# Fitting a minibinder to a Gfo/Idh/MocA family oxidoreductase

One arginine stands out in the binding site of this Gfo/Idh/MocA family oxidoreductase: it lies against a binder leucine while pairing its charge with a binder glutamate. Beside it stretches a largely hydrophobic surface, which a 67-residue minibinder covers with two helices.

Target sequence: MANIGLIGTGTIGSGVIKILKKNSDLIRKRAGVEINLKKVCDVKLENAKKLGIGKENLTTDYNDILNDKEIDIVVELIGGYEPAKTIILKAMQKGKHVVSANKAVIAKFGPELFEAAQKNKVNFYFEAAVGGCIPILNALQGNYQAERINA

Starting binder: SGEEIIREAEIMATMRILMYIIRYAVRRQAEEEGISPEEAERRFMRRLERLLDELARILRRVLRANQ

Here is the predicted structure of the unmutated complex.
Amino acid sequence: MANIGLIGTGTIGSGVIKILKKNSDLIRKRAGVEINLKKVCDVKLENAKKLGIGKENLTTDYNDILNDKEIDIVVELIGGYEPAKTIILKAMQKGKHVVSANKAVIAKFGPELFEAAQKNKVNFYFEAAVGGCIPILNALQGNYQAERINA
Amino acid sequence: SGEEIIREAEIMATMRILMYIIRYAVRRQAEEEGISPEEAERRFMRRLERLLDELARILRRVLRANQ
Repeated sequence: MANIGLIGTGTIGSGVIKILKKNSDLIRKRAGVEINLKKVCDVKLENAKKLGIGKENLTTDYNDILNDKEIDIVVELIGGYEPAKTIILKAMQKGKHVVSANKAVIAKFGPELFEAAQKNKVNFYFEAAVGGCIPILNALQGNYQAERINA
Repeated sequence: SGEEIIREAEIMATMRILMYIIRYAVRRQAEEEGISPEEAERRFMRRLERLLDELARILRRVLRANQ
């Protein structure tokens, strides 16, 4: 079972929640795995509640995700520079893999974030900036990489 | 239209995040089972592609219905 902490319930975050909550049987059947959306964080919890996330899995404090030793992957979807950069760095320091669609933080702080991922031996998966830049591969072990999916 | 392009970009970003999460879970399970990384990748990438296509179709229907 992979345990996910998701931060940000905008359009992309809501899509991730919708798919994972409604299709766990399909994912188990086709891929043989369970994915647990263990904690969902936002400053406003209305969207997550409407999507069926129970109170015990909701928080307005991203530290509840960062300090949860059972969370394997942090998905950062809040945008901007801060607290997004701090969240990403702290997640890495706590040994968590990070997935981000925050083009702004990566465009400005990418090299620092890539170095932190390497130092902490975690994967950092991210969206390339608009304009066709190829994501830098974060291949610490050769098994986890930043991937460009557009082709 | 610009709205359709933005919507498609958001759908694709959502699917890329899902792909990473699912791939991570599968690879970790394969490692726990002692399956070689090459064999696990080969077996799974074909199945993962079909799963992601199904999830993309579901996501598009859900977003269209909520318009």

Every structure and binding effect here is computed by a predictive model, and none is measured. Each trial modifies the current lead, initially the starting binder. Residues belong to the binder unless marked as the target's.

## Trial 1: p.Met45Ser

Met45, in helix 2, has no lasting contact with the target. What does a small, polar serine do here?

Prediction: The replacement is predicted to stabilize the complex and becomes part of the current lead. Ser45 also stays clear of the target, although the binder shifts position. The contacts do not explain the gain.

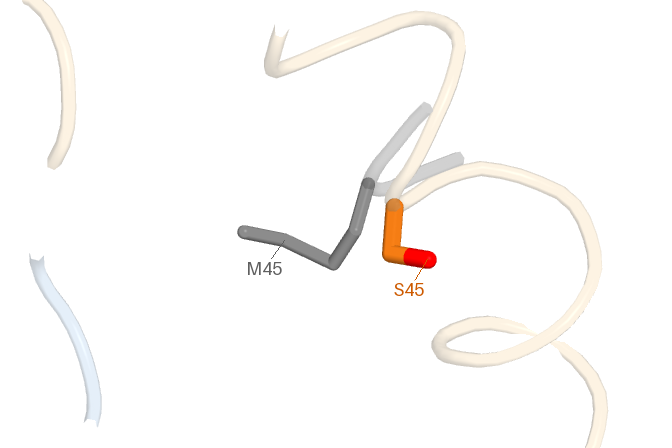
Close-up of p.Met45Ser, old side chain gray and new orange, with no target residue (blue in close-ups) near enough to draw. Each close-up shows one of several predicted models, with close polar atoms joined by dashes; the description keeps to bonds found in a majority of the models.

## Trial 2: p.Met15Tyr + p.Val26Phe

In helix 1, Met15 has no steady partner, while Val26 rests on target Val33. How do aromatic rings fare at both positions?

Prediction: The pair underperforms in silico and is dropped. Tyr15 finds no partner, and Phe26 adds target Ala31. The binder moves, separating Leu51 from target Ile27 and Leu55 from target Ile19, which may outweigh that addition.

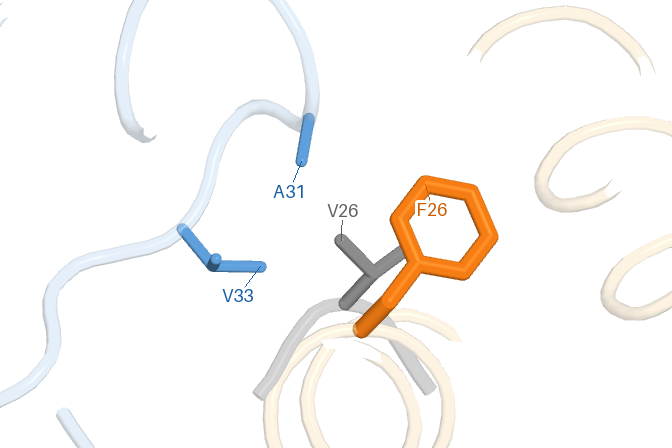
The p.Val26Phe replacement with target Ala31 and Val33.

## Trial 3: p.Gln29His + p.Leu59Ser

Gln29 in helix 1 touches target Val33 and hydrogen-bonds to the backbone of target Gly32. Leu59 in helix 2 meets target Ile19. What follows from histidine and serine?

Prediction: This variant comes out behind, so the current lead stays. His29 keeps target Val33 but lacks the hydrogen bond, and Ser59 offers target Ile19 less nonpolar surface. Val62 gains target Ile19 and Lys22, while Leu55 loses target Ile19. Either replacement could be responsible.

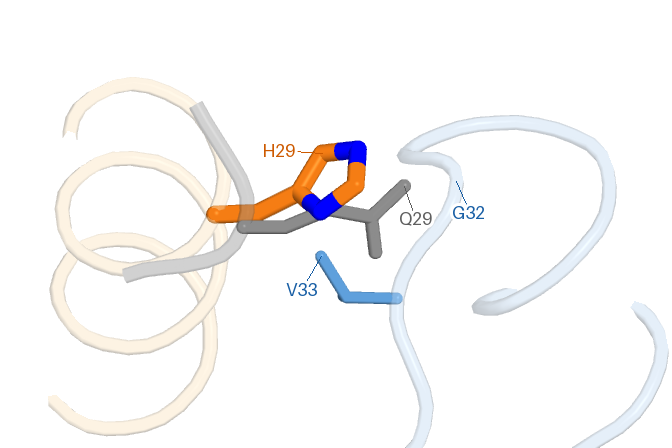
The p.Gln29His replacement with target Gly32 and Val33.

## Trial 4: p.Met15Gly + p.Phe44Trp

Neither Met15 nor helix 2's Phe44 consistently touches the target. Does it matter if one shrinks and the other grows?

Prediction: The variant is inferior by the score and is discarded. Neither new residue engages the target. Ala13 trades target Ile12 for target Glu127, Ile17 loses target Leu77, and Asn66 hydrogen-bonds to target Lys18. Glycine may loosen helix 1, though its effect is not isolated.

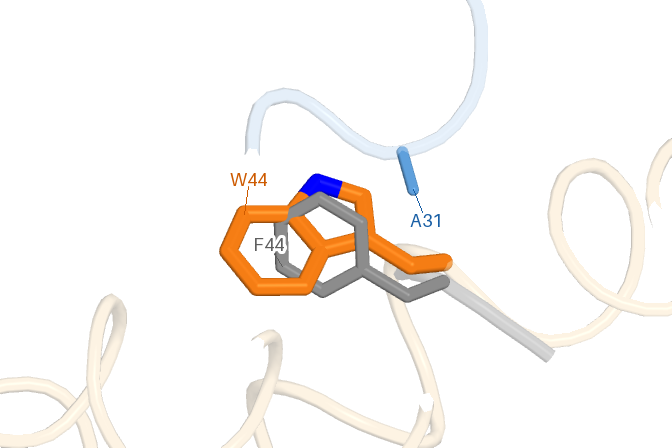
The p.Phe44Trp replacement with target Ala31.

## Trial 5: p.Ala56Tyr

Ala56, in helix 2, has no regular target partner. What happens with a much longer side chain?

Prediction: The result is essentially level, and alanine stays. Tyr56 reaches target Ile136, and Ala13 meets target Glu127 as the binder shifts. Added contact need not improve predicted binding.

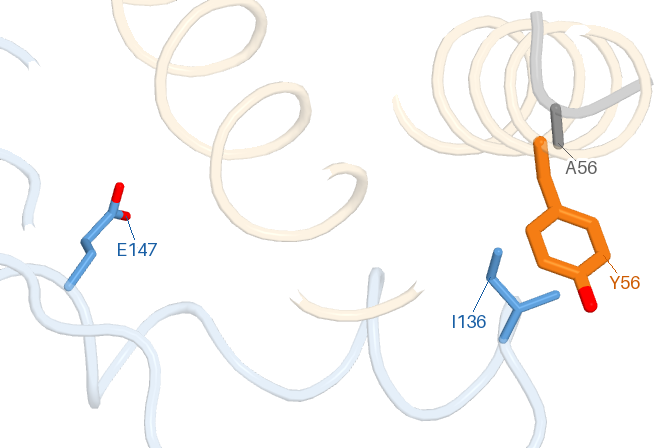
The p.Ala56Tyr replacement with target Ile136 and Glu147.

## Trial 6: p.Tyr24Gly + p.Leu63Met

Tyr24 in helix 1 lies against target Ala2, Asp72, Ile73 and His97, whereas Leu63 in helix 2 lacks steady contact. What comes of removing the ring and introducing methionine?

Prediction: The designs roughly tie, and the current lead is retained. Gly24 only grazes target Ile73 and Tyr125, and Met63 remains unengaged. Repositioning may compensate for the missing ring, since Ile17 gains target Ile12 and Ala101, and Ile21 gains target Val75.

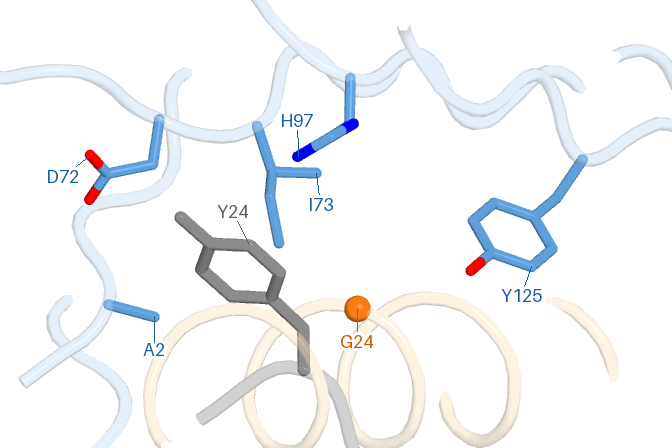
The p.Tyr24Gly replacement with target Ala2, Asp72, Ile73, His97 and Tyr125.

## Trial 7: p.Ile21Ala

Ile21, in helix 1, nestles against target Ile4 and Ile35. How does the smaller alanine compare?

Prediction: Modelled binding hardly changes, and isoleucine stays. Ala21 keeps target Ile35, while a shift brings Leu55 onto target Ile27. The full bulk of isoleucine appears dispensable.

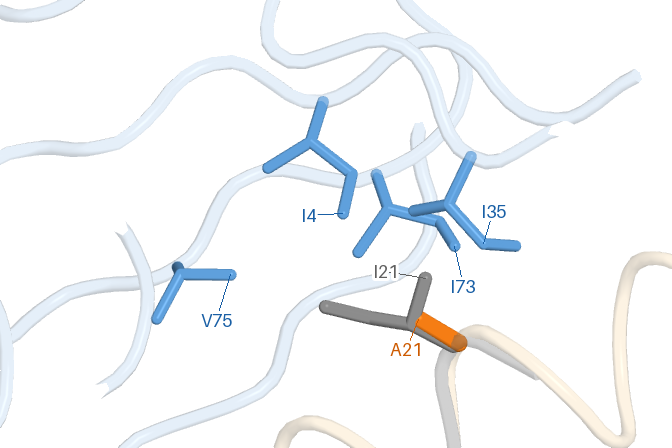
The p.Ile21Ala replacement with target Ile4, Ile35, Ile73 and Val75.

## Trial 8: p.Ile22Lys

Neighboring Ile22 also touches target Ile35. What does lysine do in its place?

Prediction: It is predicted to destabilize the complex severely and is rejected. The binder can no longer be placed reliably, so its contacts are unknown. A likely cause is the cost of burying a charge against a hydrophobic strand.

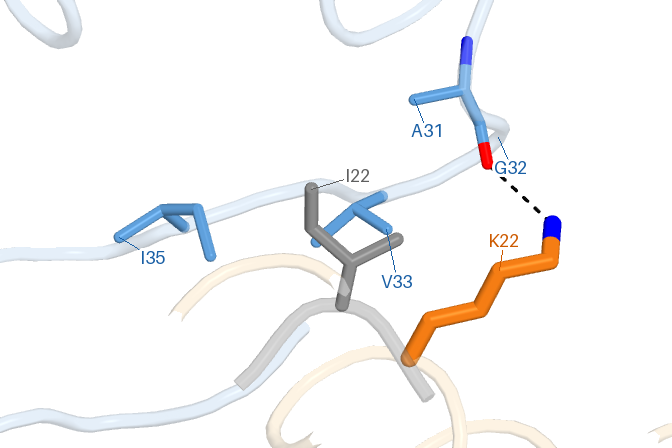
The p.Ile22Lys replacement with target Ala31, Gly32, Val33 and Ile35.

## Trial 9: p.Glu10Met + p.Met15Tyr

In the current lead, helix 1's Glu10 contacts target Thr11 and Ile12, and Met15 has no steady partner. How do methionine and tyrosine perform?

Prediction: Together they underperform in silico and are not kept. Met10 preserves the glutamate's contacts, and Tyr15 remains unengaged. Ala13 gains target Glu127 and Ala25 gains target Ile35, but Ile17 loses target Val16 and Leu77, plausibly the costlier change.

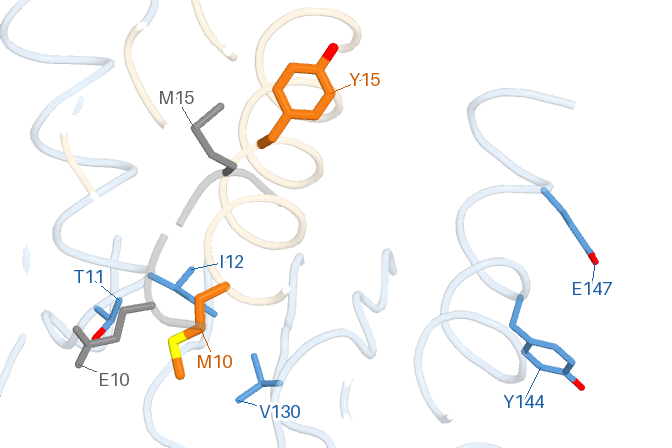
The p.Glu10Met + p.Met15Tyr replacements with target Thr11, Ile12, Val130, Tyr144 and Glu147.

## Trial 10: p.Ala13Val + p.Asn66Glu

Ala13 in helix 1 touches target Ile12, while Asn66, near the end of helix 2, holds no lasting contact. What do a branched side chain and a negative charge bring?

Prediction: The pair comes out ahead and becomes the current lead. The binder shifts, with Val13 against target Ile12 and Glu66 forming a salt bridge to target Lys18. Fuller hydrophobic packing, charge pairing or both could account for the gain.

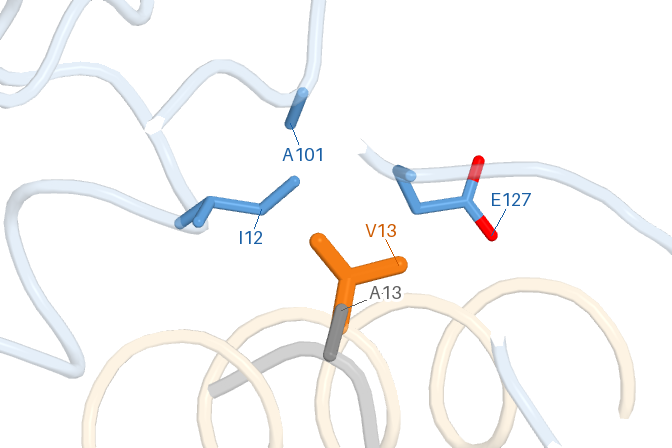
The p.Ala13Val replacement with target Ile12, Ala101 and Glu127.

## Trial 11: p.Tyr20Phe + p.Arg28Lys

In helix 1, Tyr20 covers target Ile73, Val99 and Tyr125 and hydrogen-bonds to target Asn123. Arg28 pairs with target Asp72 and hydrogen-bonds to the backbone of target Met1. How do close chemical relatives compare?

Prediction: Neither design clearly outperforms the other, so nothing is adopted. Phe20 loses the hydrogen bond but keeps the ring's contacts and also touches target His97 and Asn123. Lys28 reproduces the arginine's interactions, and Arg16 bonds to the backbone of target Glu127. A ring and a positive charge seem sufficient.

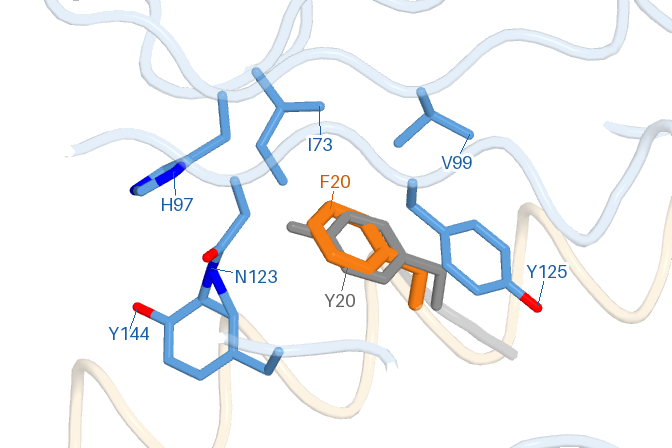
The p.Tyr20Phe replacement with target Ile73, His97, Val99, Asn123, Tyr125 and Tyr144.

## Trial 12: p.Tyr20Phe + p.Glu31Arg

Tyr20 sits on the same target strands, while Glu31, further along helix 1, has no regular partner. What if phenylalanine accompanies a charge reversal?

Prediction: The variant runs about even, leaving the current lead in place. Phe20 settles as before, Arg31 finds no partner, and Arg16 gains target Tyr125. Again, the hydroxyl of Tyr20 appears optional.

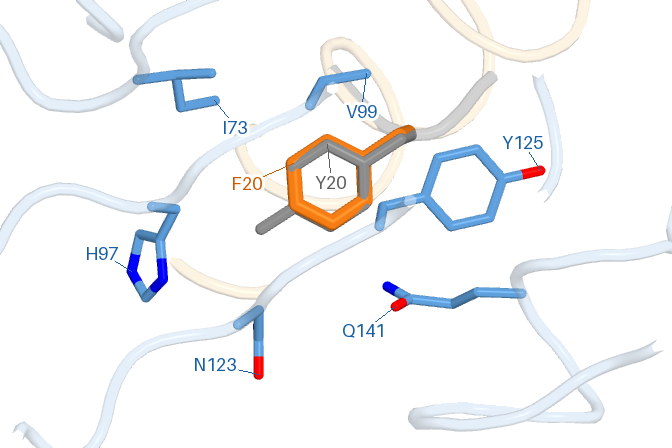
The p.Tyr20Phe replacement with target Ile73, His97, Val99, Asn123, Tyr125 and Gln141.

## Trial 13: p.Glu41Tyr + p.Arg46Asn

In helix 2, Glu41 just brushes target Asn143, and Arg46 makes no persistent contact. What is the effect of removing both charges?

Prediction: Computed binding is much the same, and neither replacement is kept. Tyr41 and Asn46 both lack steady target contacts, probably explaining the indifference.

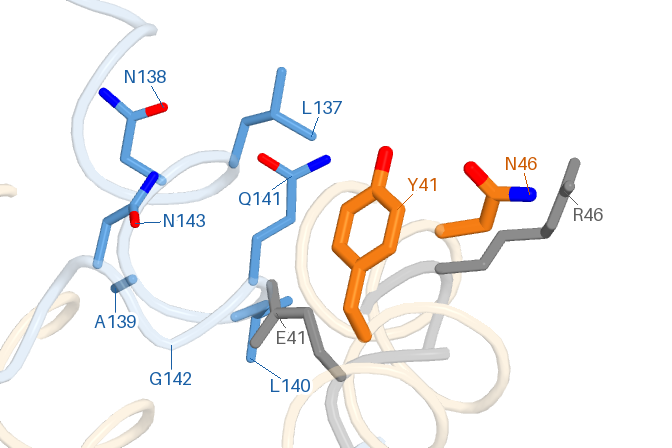
The p.Glu41Tyr + p.Arg46Asn replacements with target Leu137 through Asn143.

## Trial 14: p.Arg28Met + p.Leu51Trp

Arg28 engages target Met1 and Asp72, while Leu51 in helix 2 fits against target Leu26, Ile27 and Arg30. How are a neutral chain and a large ring received?

Prediction: The variant falls far behind and is rejected. Met28 touches target Ala2 and Asp72 without the salt bridge or hydrogen bond, and Trp51 retains only target Arg30. The binder shifts, gaining some contacts but parting Tyr20 from target Ile73 and Asn123. Lost charge pairing and excess bulk are both plausible causes.

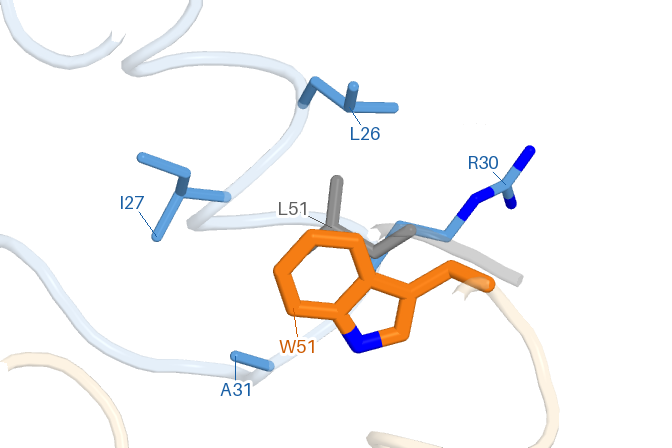
The p.Leu51Trp replacement with target Leu26, Ile27, Arg30 and Ala31.

## Trial 15: p.Ile21Leu + p.Ser45Val

Ile21 contacts target Ile4 and Ile35, and Ser45 lies off the interface. What happens with leucine and valine?

Prediction: This pair is inferior by the score, so the current lead stands. Leu21 leaves those partners for target Ile73, and Val45 remains unengaged. Leucine's different branching may fit less well, or valine may suit helix 2 poorly.

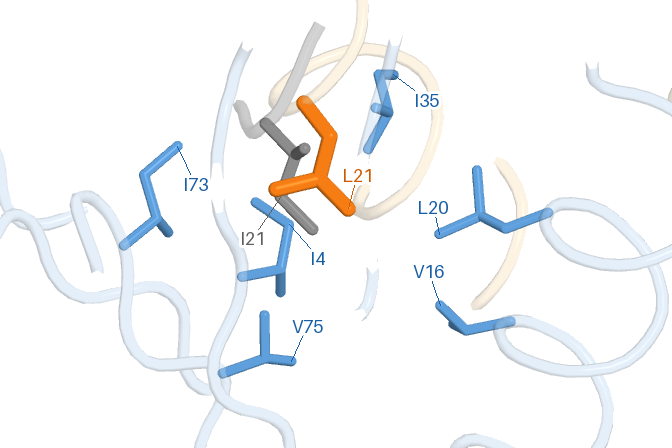
The p.Ile21Leu replacement with target Ile4, Val16, Leu20, Ile35, Ile73 and Val75.

## Trial 16: p.Leu51Phe + p.Glu66Asp

Leu51 meets target Leu26, Ile27 and Arg30, and Glu66 pairs with target Lys18. What do a ring and a shorter acid change?

Prediction: They underperform heavily in silico and are dropped. Phe51 keeps the same neighbors, but Asp66 loses the salt bridge. As the binder moves, it makes some new contacts, while Glu10 loses target Ile12, and Thr14 and Ile17 lose target Val16. The ring may displace the binder, and aspartate may lack the reach.

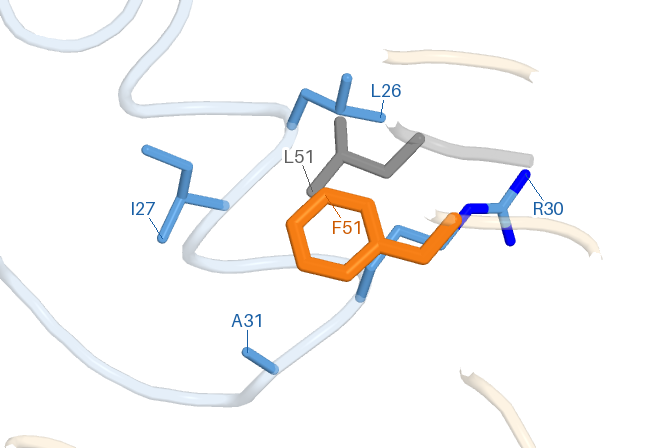
The p.Leu51Phe replacement with target Leu26, Ile27, Arg30 and Ala31.

## Trial 17: p.Ile21Phe

Ile21 faces target Ile4 and Ile35, both on strands. How does an aromatic side chain fare here?

Prediction: Phenylalanine is predicted to destabilize the complex greatly and is not adopted. No dependable arrangement of the complex emerges. Since alanine is tolerated, crowding is the likely problem.

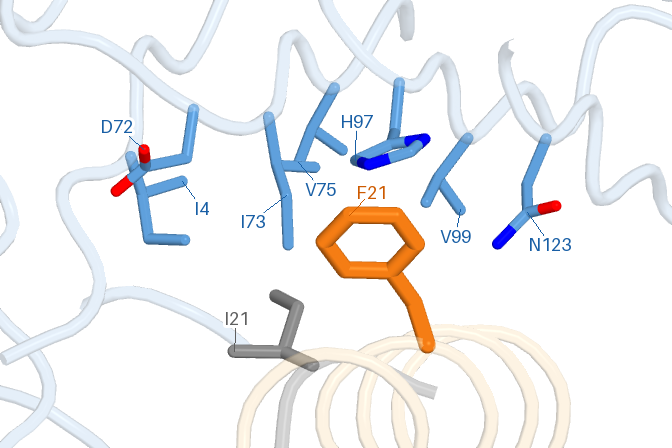
The p.Ile21Phe replacement, overlaid on the earlier design's pose, with target Ile4, Asp72, Ile73, Val75, His97, Val99 and Asn123.

## The resulting design

The best design comes from trial 10 and carries p.Ala13Val + p.Met45Ser + p.Asn66Glu. It is far superior to the starting binder by the score, and its interface is predicted with confidence.

Final binder: SGEEIIREAEIMVTMRILMYIIRYAVRRQAEEEGISPEEAERRFSRRLERLLDELARILRRVLRAEQ

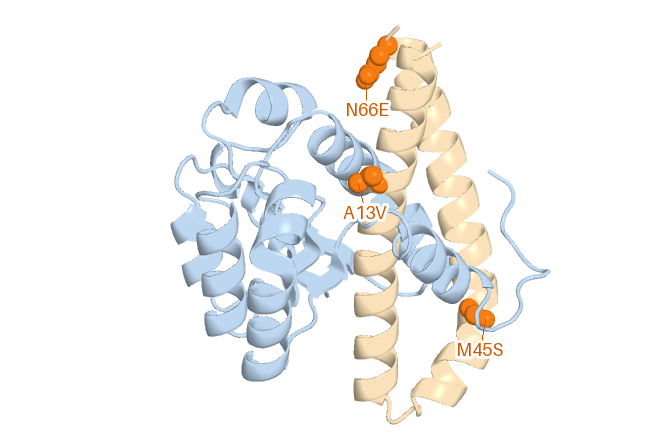
The whole final complex, target pale blue and binder pale orange, with side chains that differ from the start as orange spheres.

## What this target wants

The predictions favor a hydrophobic face on helix 1. Val13, Ile17 and Leu18 cover the region around target Ile12 and Val16, and Ile22 meets target Ile35. Position 20 accepts either tyrosine or phenylalanine, and position 21 suits isoleucine or the smaller alanine. The ring of Tyr24 appears less important than its contacts suggest.

On helix 2, they favor leucine at 51 beside target Arg30, with nonpolar side chains around target Ile19. Serine is preferred to methionine at 45, for reasons the contacts leave open. At the edges, the best-ranked designs offer arginine or lysine at 28 to target Asp72, and glutamate at 66 to target Lys18.

The clearest things to avoid are lysine at 22 and phenylalanine at 21. Aromatic rings at 51, loss of the salt bridge at 28 or 66, and replacements of Met15 also accompany poorer predicted binding, though each is seen only alongside another change.